The site on D-alanyl-D-alanine dipeptidase posed a problem of mixed chemistry. Formed largely of loops, it interspersed prolines and other nonpolar or aromatic residues with charged ones, so a binder had to cover hydrophobic surface while accommodating groups that are costly to strip of water. A 67-residue minibinder was varied against this site, each mutation being made in, and compared with, the best design so far, termed the incumbent. All structures and outcomes were model predictions, and none was tested experimentally.

Target sequence: MHAPLRPVRHHAVDIRLAYATPDNFTGQVIYEDVPAMLHHHAADALDRAAERAWAQGWRIGLLDAYRPGAAQERLWSIRPDPMYVADPAIGSDHTRGIAVDVTLIDAGGMVLDMGSDFDEASERSHHGYAGLDPVALHNRTTLLTLMEEAGFCRHPYEWWHYALPAAQSYPLLHTIGAY

Starting binder sequence: MSPADERLLERFLELMEELIEAARSGRYTAADDEVYNRVVRSVKARGFADDPEYRRLEREFLRAMGR

The two are predicted to dock like this:
């Protein structure tokens, strides 16, 4: 039996885990030794999105991927609000290994303008926000197309968040070694 | 019920009231639908589903949505 999680490794994926630094909504380092991992179905899908991005001159910035159950509990303890953090009692698609938080990076290594910050808890982060600058709208649409053609589904509240469909087919993996 | 559970339940009730208002005003969106689904699932998982105020608000919401 194969372990469901595998490392993320692709030449067009820049690993920039936000929770491995204090530069996130909590202001704290959450991941001390959490590598960028995904369920192998989602890792394969991300590879497809990344290869297509590369062909168009983009790299995918990976801001989050697999999130251990303990990390999800810590995020919830800091912000126990289902509008912004998945309740660990129901689980996060990140803990199933099937969700990614992503952005686009240009050939010069610059993160594209997406119209709001990663993890910004505001309507500006919603798909369909009417006040979005046209450049940011174009960039979000580019990302959306790449991710959805690879088999991911958007999160309506979070321009960065994509997950495989049928989450109930993927159990919560509380640790990297879980099956 | 612990004080943390009471605060969490109060937050769920507040979100339900906001969702009802969005439904009644015709401003209900896909983002609101995701919030609703998260609240319902959390309430069930945490054993809050029998709370009388929650049940009242959930019925009021379903009525407002025509469900």
């Amino acid at each position: 039996m194969h372990a469901p999680l595998r490392p993320v490794r692709h030449h067009a994926v820049d690993i920039r885990l936000a929770y491995a630094t204090p530069d996130n909504f909590t202001g704290q380092v959450i991941y001390e030794d959490v590598p960028a991992m995904l369920h192998h179905h989602a890792a394969d899908a991300l590879d497809r999105a990344a290869e297509r991005a590369w062909a168009q001159g983009w790299r995918i910035g990976l801001l989050d991927a697999y999130r251990p159950g303990a990390a999800q509990e810590r995020l919830w303890s800091i912000r126990p609000d289902p509008m912004y953090v998945a309740d660990p009692a129901i689980g996060s698609d990140h803990t199933r290994g099937i969700a990614v938080d992503v952005t686009l990076i240009d050939a010069g290594g610059m993160v594209l303008d997406m119209g709001s910050d990663f993890d910004e808890a505001s309507e500006r982060s919603h798909h369909g926000y009417a006040g979005l600058d046209p450049v940011a709208l174009h960039n979000r649409t580019t990302l959306l197309t790449l991710m959805e053609e690879a088999g991911f589904c958007r999160h309506p509240y979070e321009w960065w968040h994509y997950a495989l469909p049928a989450a109930q087919s993927y159990p919560l993996l509380h640790t990297i070694g879980a099956y | 019920m612990s004080p943390a559970d009471e605060r969490l339940l109060e937050r769920f009730l507040e979100l339900m009231e906001e969702l009802i208002e969005a439904a009644r005003s015709g401003r209900y969106t896909a983002a609101d639908d995701e919030v609703y689904n998260r609240v319902v699932r959390s309430v069930k998982a945490r054993g809050f589903a029998d709370d009388p105020e929650y049940r009242r608000l959930e019925r009021e919401f379903l009525r407002a949505m025509g469900r």

Initially, the binder's first helix placed L8 against target W76, F12 and L15 against target P82, and R11 in a salt bridge with target D81. Its second helix ran from target Y157 and M83 toward D87, A89 and I90.

## Variant 1: L15I

Predicted engagement of the target by the L15I variant persisted essentially unchanged. In the first helix, isoleucine kept leucine's contact with target P82 and also reached M83, without evident benefit. The starting design remained the incumbent.

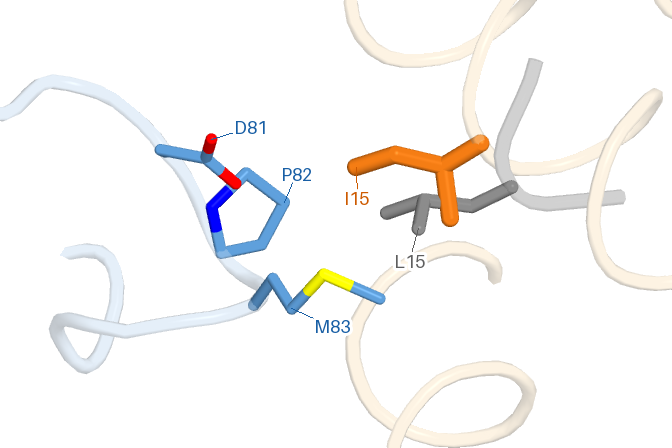
Binder L15I, with the old side chain in gray, the new one in orange, and target D81, P82 and M83 in blue. Only one of the repeated predictions is pictured each time, with dashes for its possible hydrogen bonds; the description keeps to bonds found in a majority of the models.

## Variant 2: V35F

V35F on the binder sent predicted binding far above the incumbent's. Valine, in the second helix, had rested against target M83 and Y157; phenylalanine kept both and added P82. The broad ring probably covered this nonpolar patch more fully.

Elsewhere, binder L15 gained contact with target M83, binder A31 met target P156, and binder D32 hydrogen-bonded to target Y157. Binder R38 lost its packing and backbone hydrogen bond with target P82, and binder R46 left target A89. V35F was carried forward.

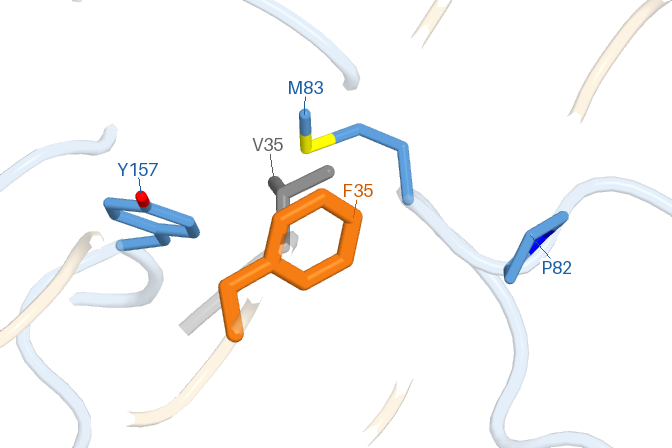
Binder V35F beside target P82, M83 and Y157.

## Variant 3: F35H

Computed affinity following F35H turned out about the same. Histidine kept target M83, gave up P82 and Y157, and hydrogen-bonded to D81. The pose shifted, bringing binder F12 to target W76 and binder E34 to target M83. Binder L15 exchanged target P82 and M83 for D81, against which binder R11 no longer rested. A polar ring apparently supported a comparable alternative arrangement. F35 was retained.

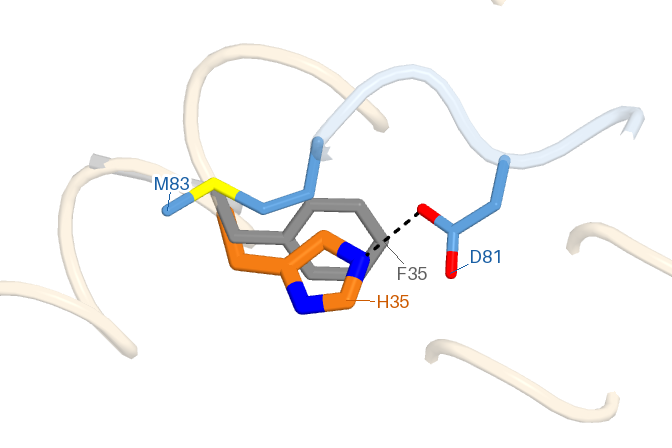
Binder F35H with target D81 and M83, the old binder superimposed on the new pose.

## Variant 4: L15F

Modelled engagement by the L15F variant waned. Leucine had touched target P82 and M83, whereas phenylalanine lay against D81 and P82 in a shifted pose. Packing was lost between binder R11 and target D81, and between binder R38 and target I90, suggesting that the ring was too bulky to fit without displacing the binder. The mutation was dropped.

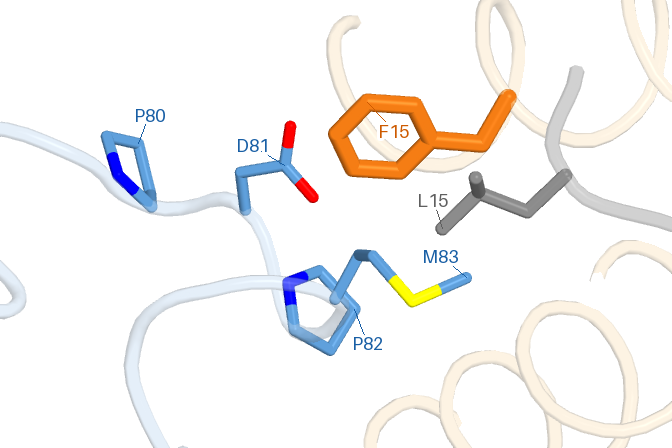
Binder L15F near target P80, D81, P82 and M83.

## Variant 5: T29D

T29D on the binder raised predicted binding relative to the incumbent. This loop threonine had no persistent partner, but aspartate formed a salt bridge with target R154, and charge pairing plausibly contributed to the gain. Binder A31 moved from target P156 to R154, binder L8 added target P82, and binder F35 added target H155, while binder D32 lost its hydrogen bond to target Y157. T29D joined V35F in the incumbent.

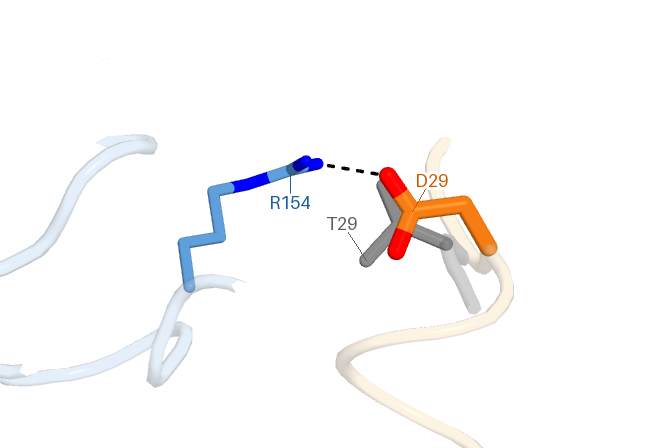
Binder T29D with target R154, the old binder superimposed on the new pose.

## Variant 6: R46Y

Predicted affinity following R46Y was far lower. Arginine, in the second helix, had lain against target W76 and formed a salt bridge with D87. The tyrosine variant could not be placed reliably, so its contacts were unknown. A rigid, neutral ring presumably could not replace arginine's flexible reach and positive charge. R46 was kept.

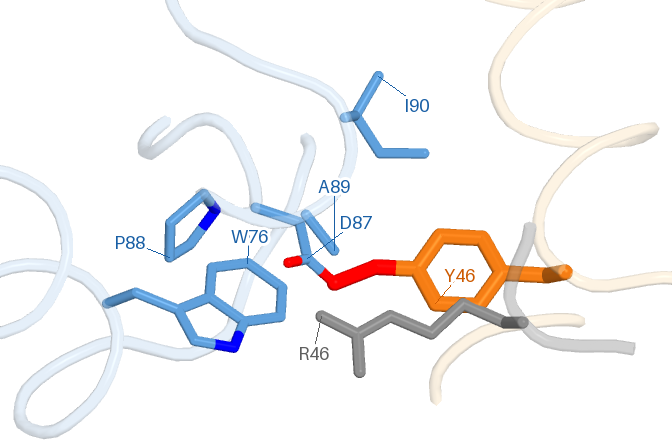
Binder R46Y with target W76, D87, P88, A89 and I90.

## Variant 7: L15F

Computed engagement by the L15F variant, now made alongside D29, waned sharply. Phenylalanine contacted target P82 and M83 just as leucine had, but binder S42 lost its hydrogen bond to target D87. As in variant 4, extra bulk here seemed to disturb the interface elsewhere. The incumbent stood.

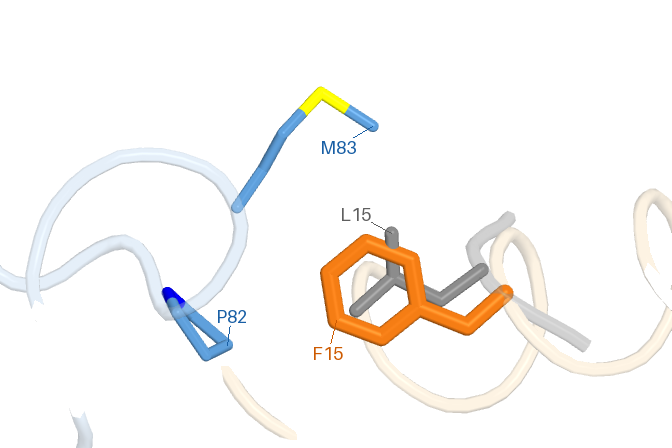
Binder L15F beside target P82 and M83.

## Variant 8: D32H

D32H on the binder left predicted binding flat. Aspartate, in the second helix, had only grazed target P156 and Y157, whereas histidine settled against P156. Neither the negative charge nor the closer contact appeared to matter much, and D32 stayed.

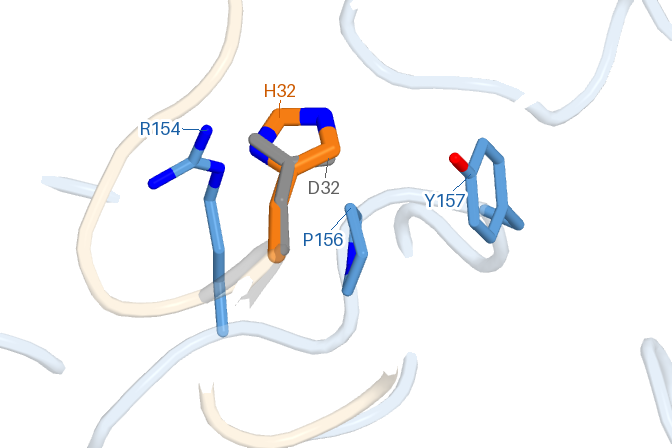
Binder D32H near target R154, P156 and Y157.

## Variant 9: L15I

Modelled affinity following L15I turned out higher. Both isomers touched target P82 and M83, so the contacts did not explain the gain. Because the same mutation had been neutral in the starting design, its branched shape may have fitted better once F35 and D29 were present. L15I entered the incumbent.

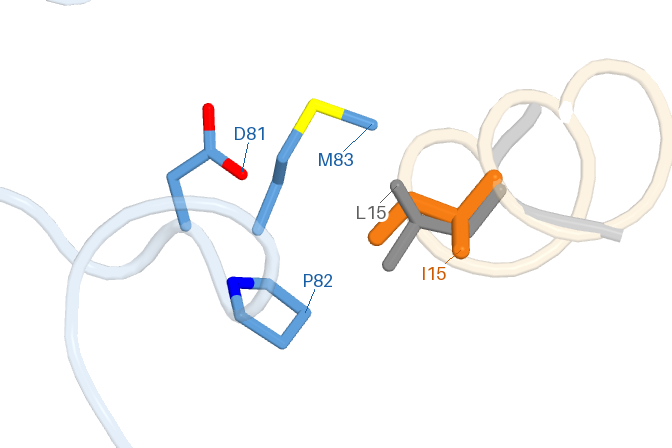
Binder L15I with target D81, P82 and M83.

## Variant 10: E34Q

Predicted engagement by the E34Q variant held steady. Glutamate, in the second helix, had made no lasting target contact; its neutral amide counterpart reached target C153. That contact was probably too peripheral to matter, and E34 was retained.

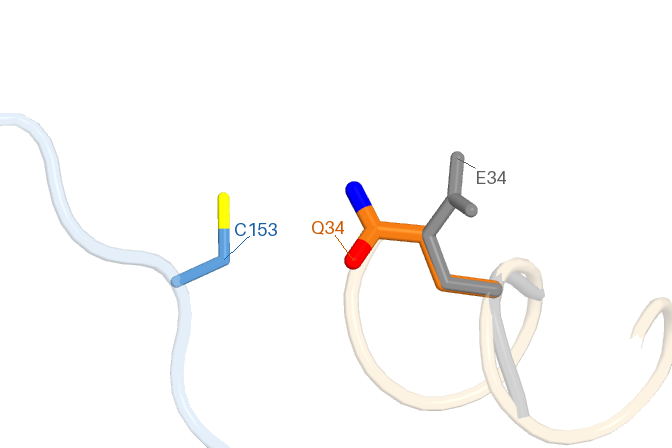
Binder E34Q beside target C153.

## Variant 11: R38Q

With R38Q on the binder, computed binding was level with the incumbent's. By this stage the second-helix arginine merely brushed target I90, D93 and H155, and glutamine similarly skimmed I90 and D93. Such marginal contact could explain why the charge was dispensable. The mutation was not adopted.

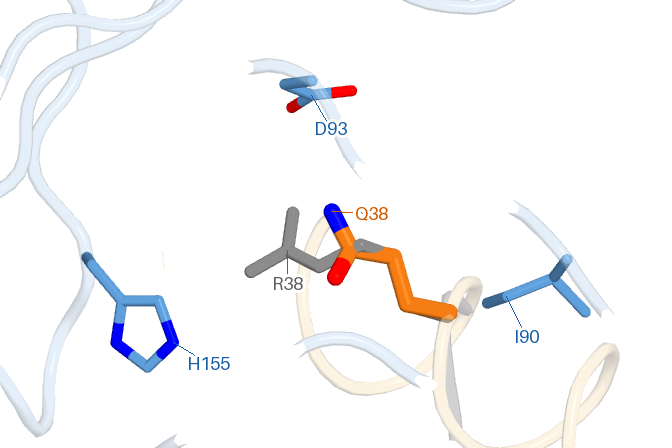
Binder R38Q near target I90, D93 and H155.

## Variant 12: D32F

Expected affinity following D32F was essentially unchanged. Phenylalanine turned aspartate's glancing approach to target P156 and Y157 into direct packing. As with histidine, added contact brought no advantage, suggesting a tolerant position. D32 again remained.

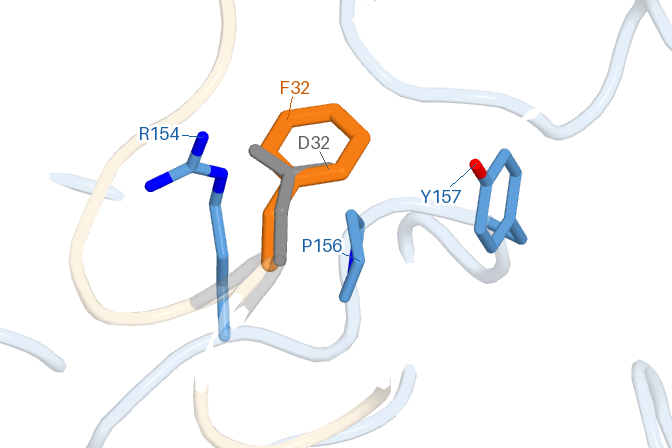
Binder D32F with target R154, P156 and Y157.

## Variant 13: D29T

Modelled engagement by the D29T variant persisted at about the incumbent's level. Restoring threonine removed the salt bridge to target R154 and left the position without a stable partner. This cast doubt on the importance of the bridge seen in variant 5; it may have mattered less with I15 present, although the contacts did not show why. D29 was kept.

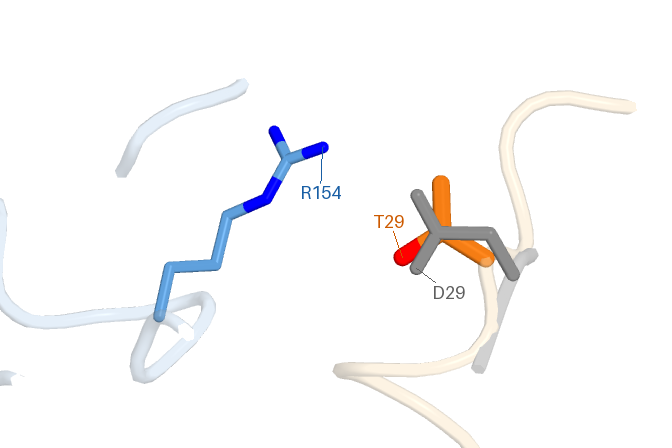
Binder D29T beside target R154.

## Variant 14: R46M

R46M on the binder brought predicted binding far below the incumbent's. Methionine still touched target D87 but formed no salt bridge and no longer met W76. Packing also lapsed between binder R41 and target I90, and between binder S42 and target D87. Together with R46Y, this implied that neither bulk nor flexibility sufficed without the positive charge, though the lost W76 contact may also have counted. R46 stayed.

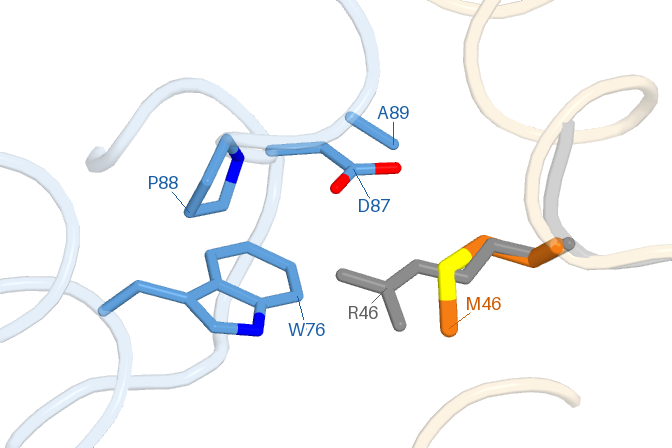
Binder R46M near target W76, D87, P88 and A89.

## Variant 15: F35I

Computed affinity following F35I turned out far lower. Phenylalanine had spanned target M83, H155, P156 and Y157; isoleucine, like the original valine, reached only M83 and Y157. Binder D29 and A31 parted from target R154, and binder L8 from target P82. Binder A31 regained target Y157, and binder R38 its hydrogen bonds to target H155 and the P82 backbone. This return toward the starting arrangement suggested that ring shape mattered more than hydrophobicity alone. F35 was retained.

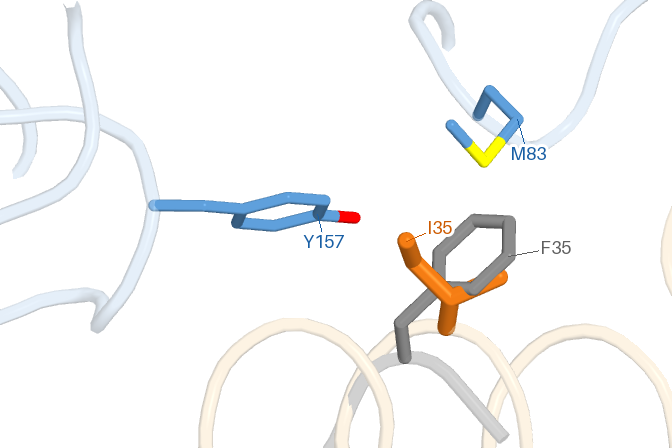
Binder F35I with target M83 and Y157, the old binder superimposed on the new pose.

## Final design

The best design was variant 9, which combined L15I, T29D and V35F. It was predicted to bind far better than the starting design, with a confidently modelled interface.

Final binder sequence: MSPADERLLERFLEIMEELIEAARSGRYDAADDEFYNRVVRSVKARGFADDPEYRRLEREFLRAMGR

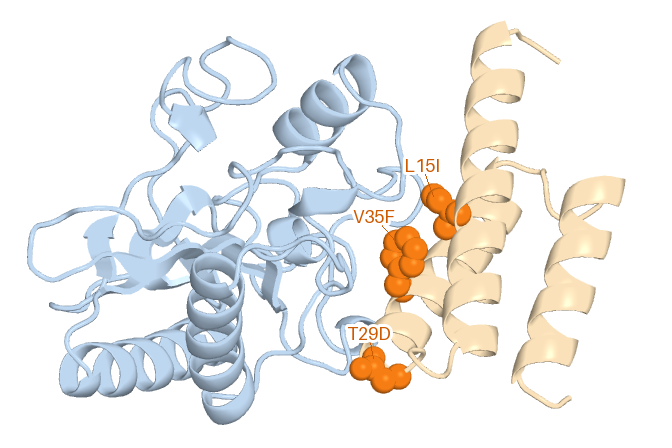
The final complex, with the target in pale blue, the binder in pale orange, and the side chains that differ from the start as orange spheres.

## What the predictions favored

The predictions most strongly favored an aromatic ring at binder position 35, facing target M83 and the H155 to Y157 loop, and arginine at binder position 46, against target W76 and D87. Histidine matched phenylalanine at 35 in the one background tried. Binder position 15 called for a medium-sized aliphatic side chain over target P82 and M83, with isoleucine preferred once F35 and D29 were present. Aspartate at binder position 29, opposite target R154, helped in one background but was dispensable in another.

Binder L8, R11, F12, E18, R41 and S42 completed the interface but were never varied, while positions 32, 34 and 38 tolerated the substitutions tried without benefit. The predictions argued against phenylalanine at binder position 15, valine or isoleucine at 35, and neutral replacements such as tyrosine or methionine at 46.